# A nanobody against the helix and strands of HypA

A glutamate sits just ahead of three consecutive isoleucines on one strand of HypA, a nickel metallochaperone of hydrogenase maturation, here from Bacillota. That stretch and a nearby helix formed the site for this nanobody. All structures and binding effects here were computed rather than measured, and may be mistaken.

Target sequence: MGVVIEIVQIADAKAKEEHARKAKRLVLQLGQLSALVPELVEACYPAAVTGTLLENAELKIEVIPANGLCLKCRRVFNAVEKEFRCPECGSEEWDLLSGKEIIIKEIQVW

Starting nanobody: QVQLVESGGGLVQVGGSLRLSCVVSGSLFEYGSIGWYRQAPGKRREMVADINSNGNTNYAGSVKGRFTISRDNAKKTSYLQMNNVKPEDTGVYYCRLRLLLEYWGQGTQVTVSS

Backbone model:
């Protein structure tokens, strides 16, 4: 709840800075390895937007894949799908390229 | 509200080392990108180092190999380790958090003396 409220408050503040009257849609991009899963965000969203410009705004969630770079063979792979090991060489030595970020991609307003 | 507080600045001799800290309030630290910037008197603020939420780092050419940026998400803190400091490293060092809005600290002075 607290993190979703903070996201909505940031979006509300941004919409107010742009002098919007009301928000129509909020588009979030959630990293596959972030602590925020889509189901939790969707469950908390109606309460979080109450009393803000985002009240009754549609929520759309896009998932950012957890891409890893193998440090041994340099293949790029989805770390979650491959259970955190390179599918080519089996190495557990890899760097995360994406998947922990949270982005408000778009606030569509009237 | 998000607030950033830098610490660890001070006087350091040429060739010495210093570690700066930036403590961030708020629950979204781990999702943001943290940057360190510096400004010498009469000059524009310039990027020194940054680290994004995925752990990828970037360095200004003038500090590469000498400075190291890191973050500790549990402590909501970023560190800038400054090694082999030079007179040109003198300035006010600022921490920046970028998530959706841009947040800056008040800065901490670093003075390199010979």
């Amino acid at each position: 709840m607290g993190v979703v409220i903070e996201i909505v408050q940031i979006a509300d503040a941004k919409a107010k800075e742009e002098h919007a009257r009301k928000a129509k849609r909020l588009v979030l991009q959630l990293g596959q390895l972030s602590a925020l899963v889509p189901e939790l965000v969707e469950a908390c969203y109606p309460a979080a937007v109450t009393g803000t410009l985002l009240e009754n705004a549609e929520l759309k969630i896009e998932v950012i894949p957890a891409n890893g770079l193998c440090l041994k063979c340099r293949r790029v792979f989805n770390a979650v799908e491959k259970e955190f090991r390179c599918p080519e060489c089996g190495s557990e030595e890899w760097d995360l390229l994406s998947g922990k970020e949270i982005i408000i991609k778009e606030i569509q307003v009237w | 509200q998000v607030q950033l507080v830098e610490s660890g600045g001070g006087l350091v001799q040429v060739g010495g080392s210093l570690r700066l800290s930036c403590v961030v309030s708020g629950s979204l630290f781990e999702y943001g990108s943290i940057g360190w910037y510096r400004q010498a008197p009469g000059k524009r603020r310039e990027m020194v180092a940054d680290i994004n939420s995925n752990g990828n780092t970037n360095y200004a050419g003038s500090v590469k190999g000498r400075f190291t940026i890191s973050r500790d998400n549990a402590k909501k803190t970023s560190y800038l380790q400054m090694n082999n400091v030079k007179p040109e490293d003198t300035g006010v060092y600022y921490c920046r958090l970028r998530l959706l809005l841009e947040y800056w600290g008040q800065g901490t002075q670093v003075t390199v003396s010979s």

Numbering runs sequentially along each chain, without an antibody scheme. Residues belong to the nanobody unless marked as HypA's or the target's.

## The three binding loops

The starting nanobody had no reliable pose, so L28E+E30Y, in CDR1, replaced residues with no assignable partners. The design underperformed in silico. It also lacked a dependable pose, leaving no contacts to explain the drop.

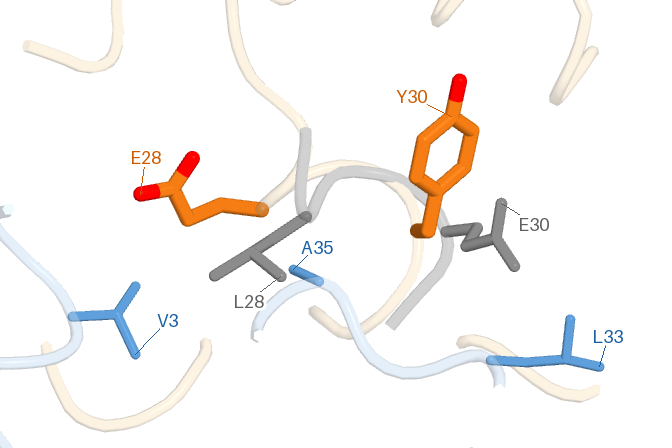
L28E+E30Y near target V3, L33 and A35, with old side chains gray, new ones orange and target residues blue. The close-ups each come from a single predicted structure, whose polar contacts are dashed; the text follows the consensus of the predictions, so the two can differ.

N56S+L100E shortened a CDR2 side chain and put a charge into CDR3, again at positions without known contacts. Computed binding went down, and the pose stayed unresolved.

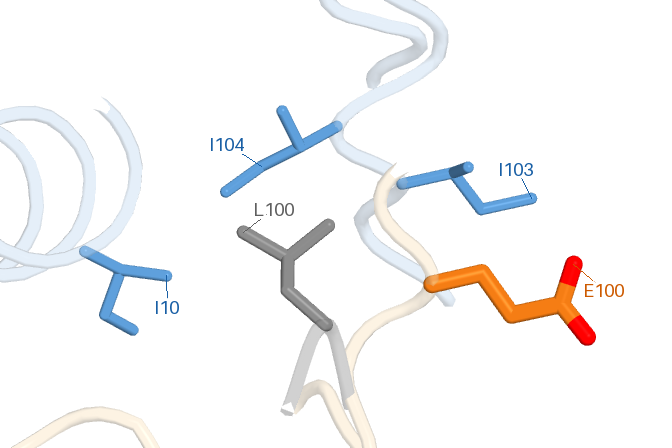
L100E beside target I10, I103 and I104.

S27I+L101Y enlarged one residue in CDR1 and another in CDR3, neither yet placed against the target. This pair underperformed the start in silico, with no trustworthy pose to show why.

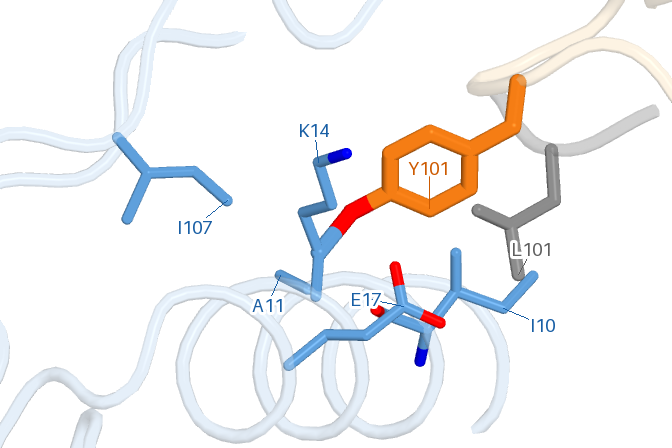
L101Y with target I10, K14 and E17.

L99G removed a CDR3 side chain that likewise had no established partner. Computed binding went up sharply, and this became the running best. A credible pose appeared, with G99 grazing target I102, I103 and I104. The leucine had probably obstructed the approach to that strand, although glycine's flexibility may also have helped.

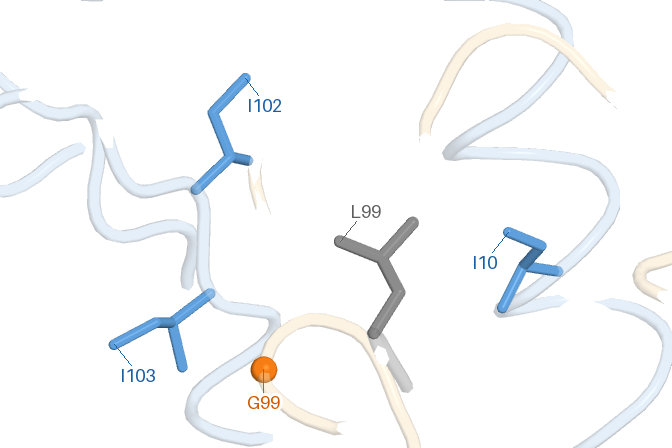
L99G beside target I10, I102 and I103.

## CDR1 and its neighboring loops

E30D+Y31F altered two CDR1 residues. E30 had brushed target K100, while Y31 had rested against target S34 and I102 and shared a backbone hydrogen bond with the latter. The design underperformed badly in silico, and its pose became uncertain. The shorter acid or the missing hydroxyl could have been responsible, though phenylalanine could in principle have kept the backbone bond.

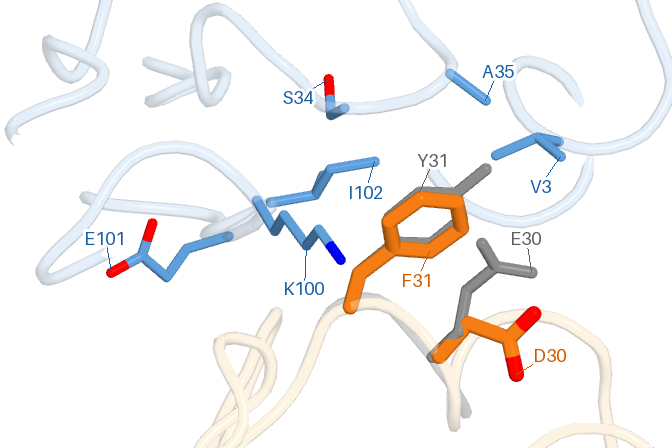
E30D+Y31F among target S34, A35, K100 and I102.

In S27T+L100V, the original serine had hydrogen-bonded to E6 of the target helix through both backbone and side chain, and the leucine had lain against target I102 and I104. Computed binding went down steeply, leaving no reliable pose. Both replacements branch close to the backbone and may have crowded the fit, but their effects could not be separated.

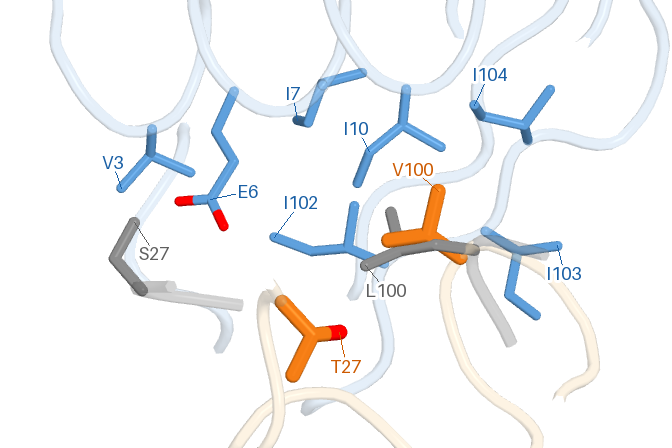
S27T+L100V with target E6, I102 and I104.

N56I replaced a CDR2 asparagine that had hydrogen-bonded to the backbone of target L96. Alone, it underperformed the running best by a wide margin in silico. No dependable pose remained. An isoleucine side chain cannot make that bond, which suggests that the spot needed a polar partner.

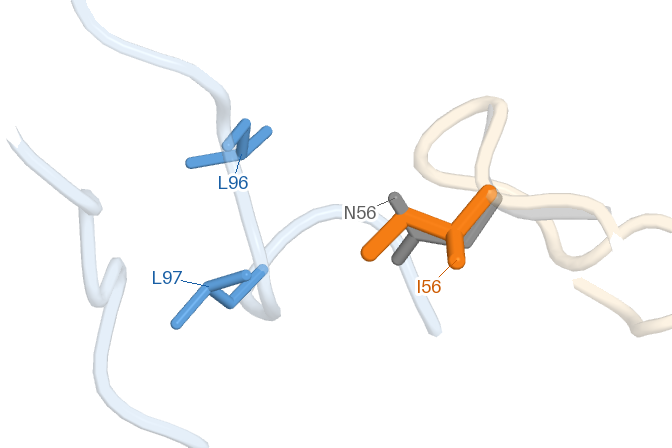
N56I near target L96 and L97.

L28V+Y103E changed two residues facing the helix: L28 had pressed against target E6 and I7, and Y103, in CDR3, had only skimmed target I10. Computed binding went up, and both swaps were carried forward. V28 contacted target E6 and I10 and bonded to E6 through its backbone, while E103 found no steady partner. L100 gained contact with target I103, although Y31 lost its backbone bond and L101 left target K14. The smaller valine may have seated CDR1 better, but neither swap was tried alone.

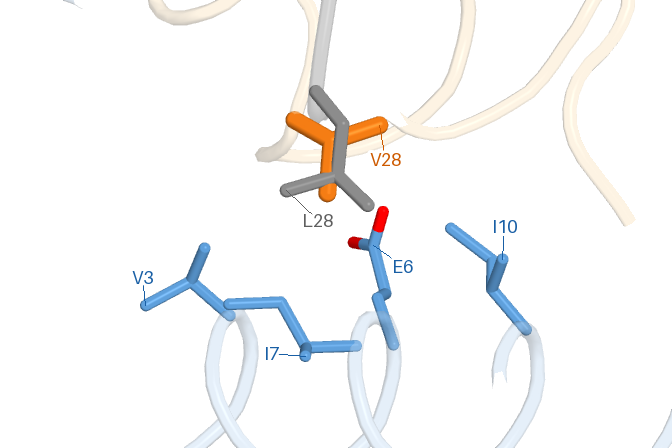
L28V against target E6, I7 and I10.

## CDR2 and the turn between the target strands

S53A+N54M removed two polar side chains. S53 had leaned on target K100 and E101. N54 had lain along target L96, L97 and S98, hydrogen-bonding to target E101 and to the backbone of target L97, G99 and K100.

The pair outperformed the running best in silico and was kept. A53 retained the serine's neighbors, and M54 spread across target L96, L97, S98, K100 and E101 without the asparagine's bonds. Y31 recovered its backbone bond, and L100 reached target I7. Broader packing plausibly outweighed the lost polar contacts, though the alanine may have contributed too.

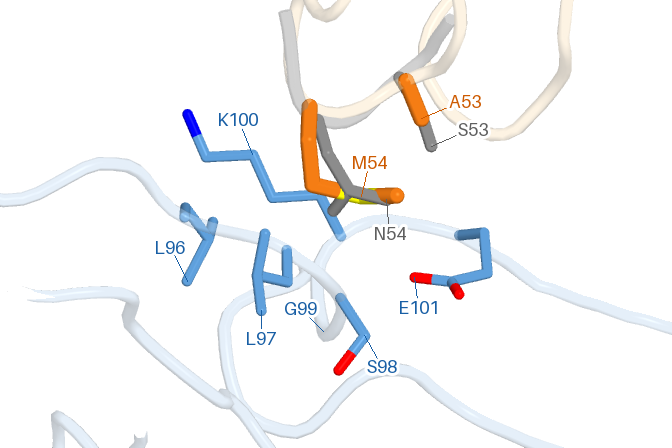
S53A+N54M along target L96 through E101.

## Contacts along the helix and strands

S27V+L100E replaced the serine, which still bonded to target E6 and also touched target V3, and the leucine, which sat among target I7, I102, I103 and I104 with a backbone bond to target K14. Computed binding went down heavily, and the pose could no longer be trusted. Losing the hydroxyl or putting a charge among isoleucines could each account for that.

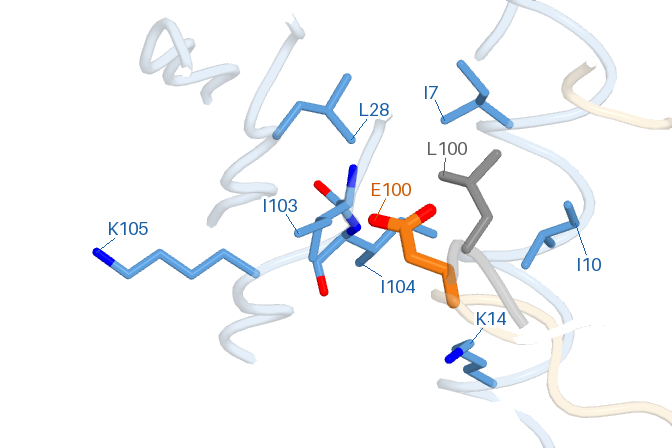
L100E with target I7, K14, I103 and I104.

N56P again exchanged the asparagine that bonded to the backbone of target L96. It underperformed in silico. A pose survived, but proline made only glancing contact with target L96. Like isoleucine, it could not supply the hydrogen bond, the likeliest shared cause.

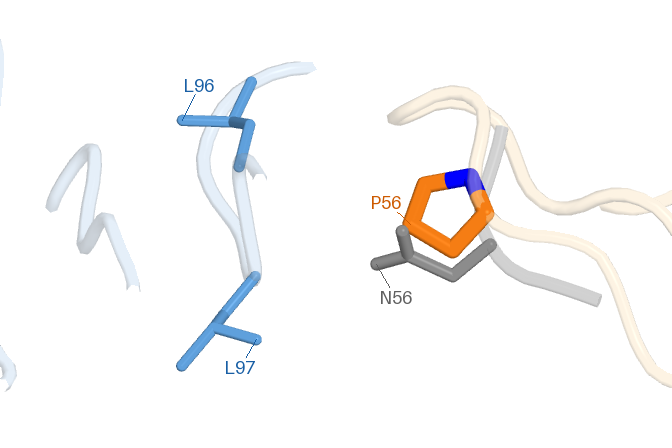
N56P beside target L96 and L97.

N56V+G99W combined another replacement of that asparagine with a swap at G99, which by then had no steady target contact. Computed binding went far down, with no credible pose. Valine lacked the amide, and tryptophan restored bulk where removing leucine had helped, so either might have sufficed.

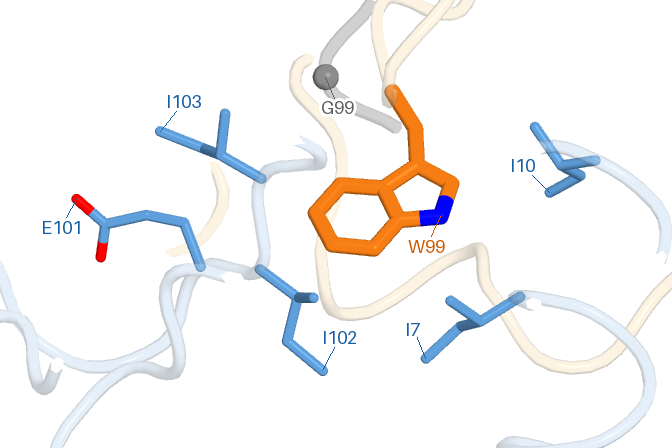
G99W with target I7, I10, I102 and I103.

S27L+Y31P changed the serine at target V3 and E6, along with the tyrosine that covered target S34, E101 and I102 and paired with the backbone of I102. In silico, the design underperformed severely and lost its defined pose. Leucine has no hydroxyl, and proline has neither an aromatic ring nor a backbone NH, so both ends of CDR1 probably suffered.

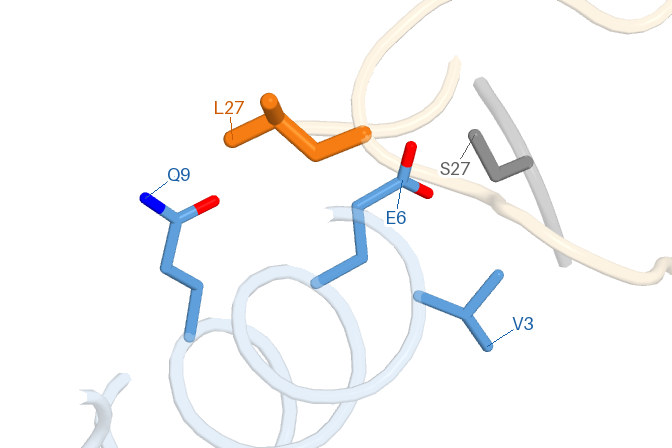
S27L near target V3, E6 and Q9.

A53H put a ring in place of the methyl group resting on target K100 and E101. Computed binding went down sharply, and the pose became unreliable. Serine and alanine had both been accommodated, so histidine was probably too large.

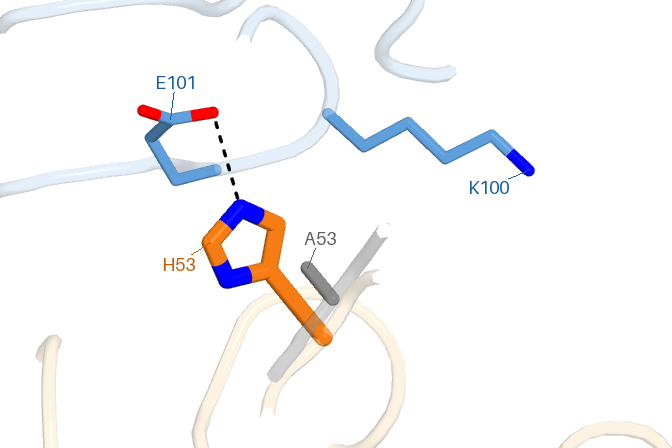
A53H against target K100 and E101.

## CDR3 and its base

L100A trimmed the leucine lying among the four target isoleucines and bonded through its backbone to target K14. Computed binding stayed about level, and the running best kept its leucine. A100 still touched target I104 and formed a backbone hydrogen bond with target I102, while S27 lost contact with target V3. The new bond may have offset the reduced packing.

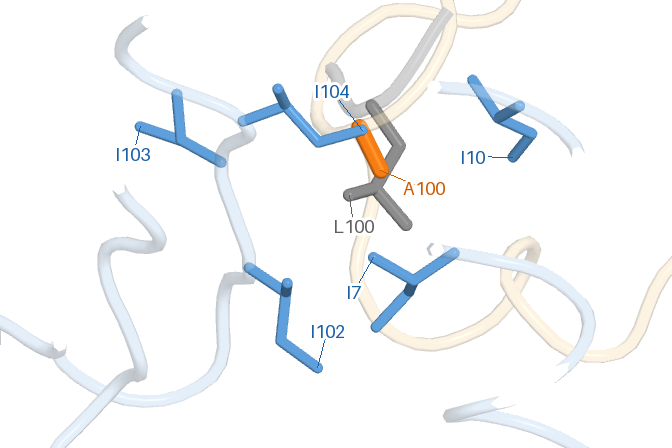
L100A with target I7, I102, I103 and I104.

R98L replaced a CDR3 arginine that had no steady contact with HypA. The design outperformed the running best in silico and took its place. L98 had no steady contact either, so the effect was presumably indirect, perhaps through the shape of the loop.

G99 gained a backbone hydrogen bond with target I104, and framework V2 met target E6. Against that, E103 came near the like-charged target E17, and three contacts lapsed: S27 with target V3, M54 with target E101, and L100 with target I7.

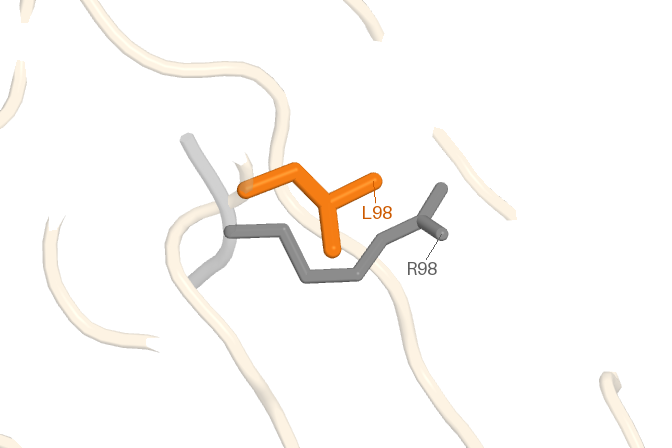
R98L, with no target residue near enough to be drawn.

## The assembled interface

The best design overall carried L28V+S53A+N54M+R98L+L99G+Y103E. It far outperformed the start in silico and had a confidently predicted interface.

Final nanobody: QVQLVESGGGLVQVGGSLRLSCVVSGSVFEYGSIGWYRQAPGKRREMVADINAMGNTNYAGSVKGRFTISRDNAKKTSYLQMNNVKPEDTGVYYCRLLGLLEEWGQGTQVTVSS

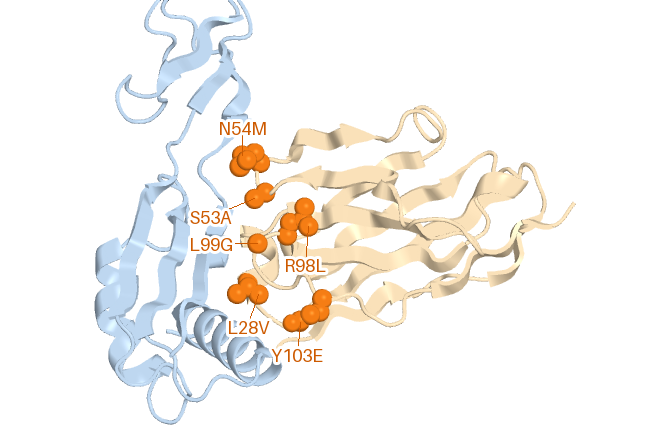
The final complex, with HypA pale blue, the nanobody pale orange and side chains that differ from the start as orange spheres.

The predictions favored backbone pairing with HypA's isoleucine strand, Y31 to target I102 and G99 to target I104. They favored glycine at 99 and uncharged leucine at 98, while 100 accepted leucine or alanine. Tyrosine at 31 also covered target V3, S34 and A35. At the helix, V2, S27 and V28 gathered around target E6, and L101 lay on target I10.

Around the target's turn, the modelled preference was for a small residue at 53, methionine at 54, and asparagine at 56 to bond with the backbone of target L96. S33 and the backbone of A53 supplied hydrogen bonds to target E101.

The clearest things to avoid, by these predictions, were bulk at 53 or 99 and nonpolar replacements at 56. Replacing S27 or Y31, or putting glutamate at 100, also looked unfavorable, though these were only tried alongside other swaps. The acid at 103, close to target E17, remained a possible liability.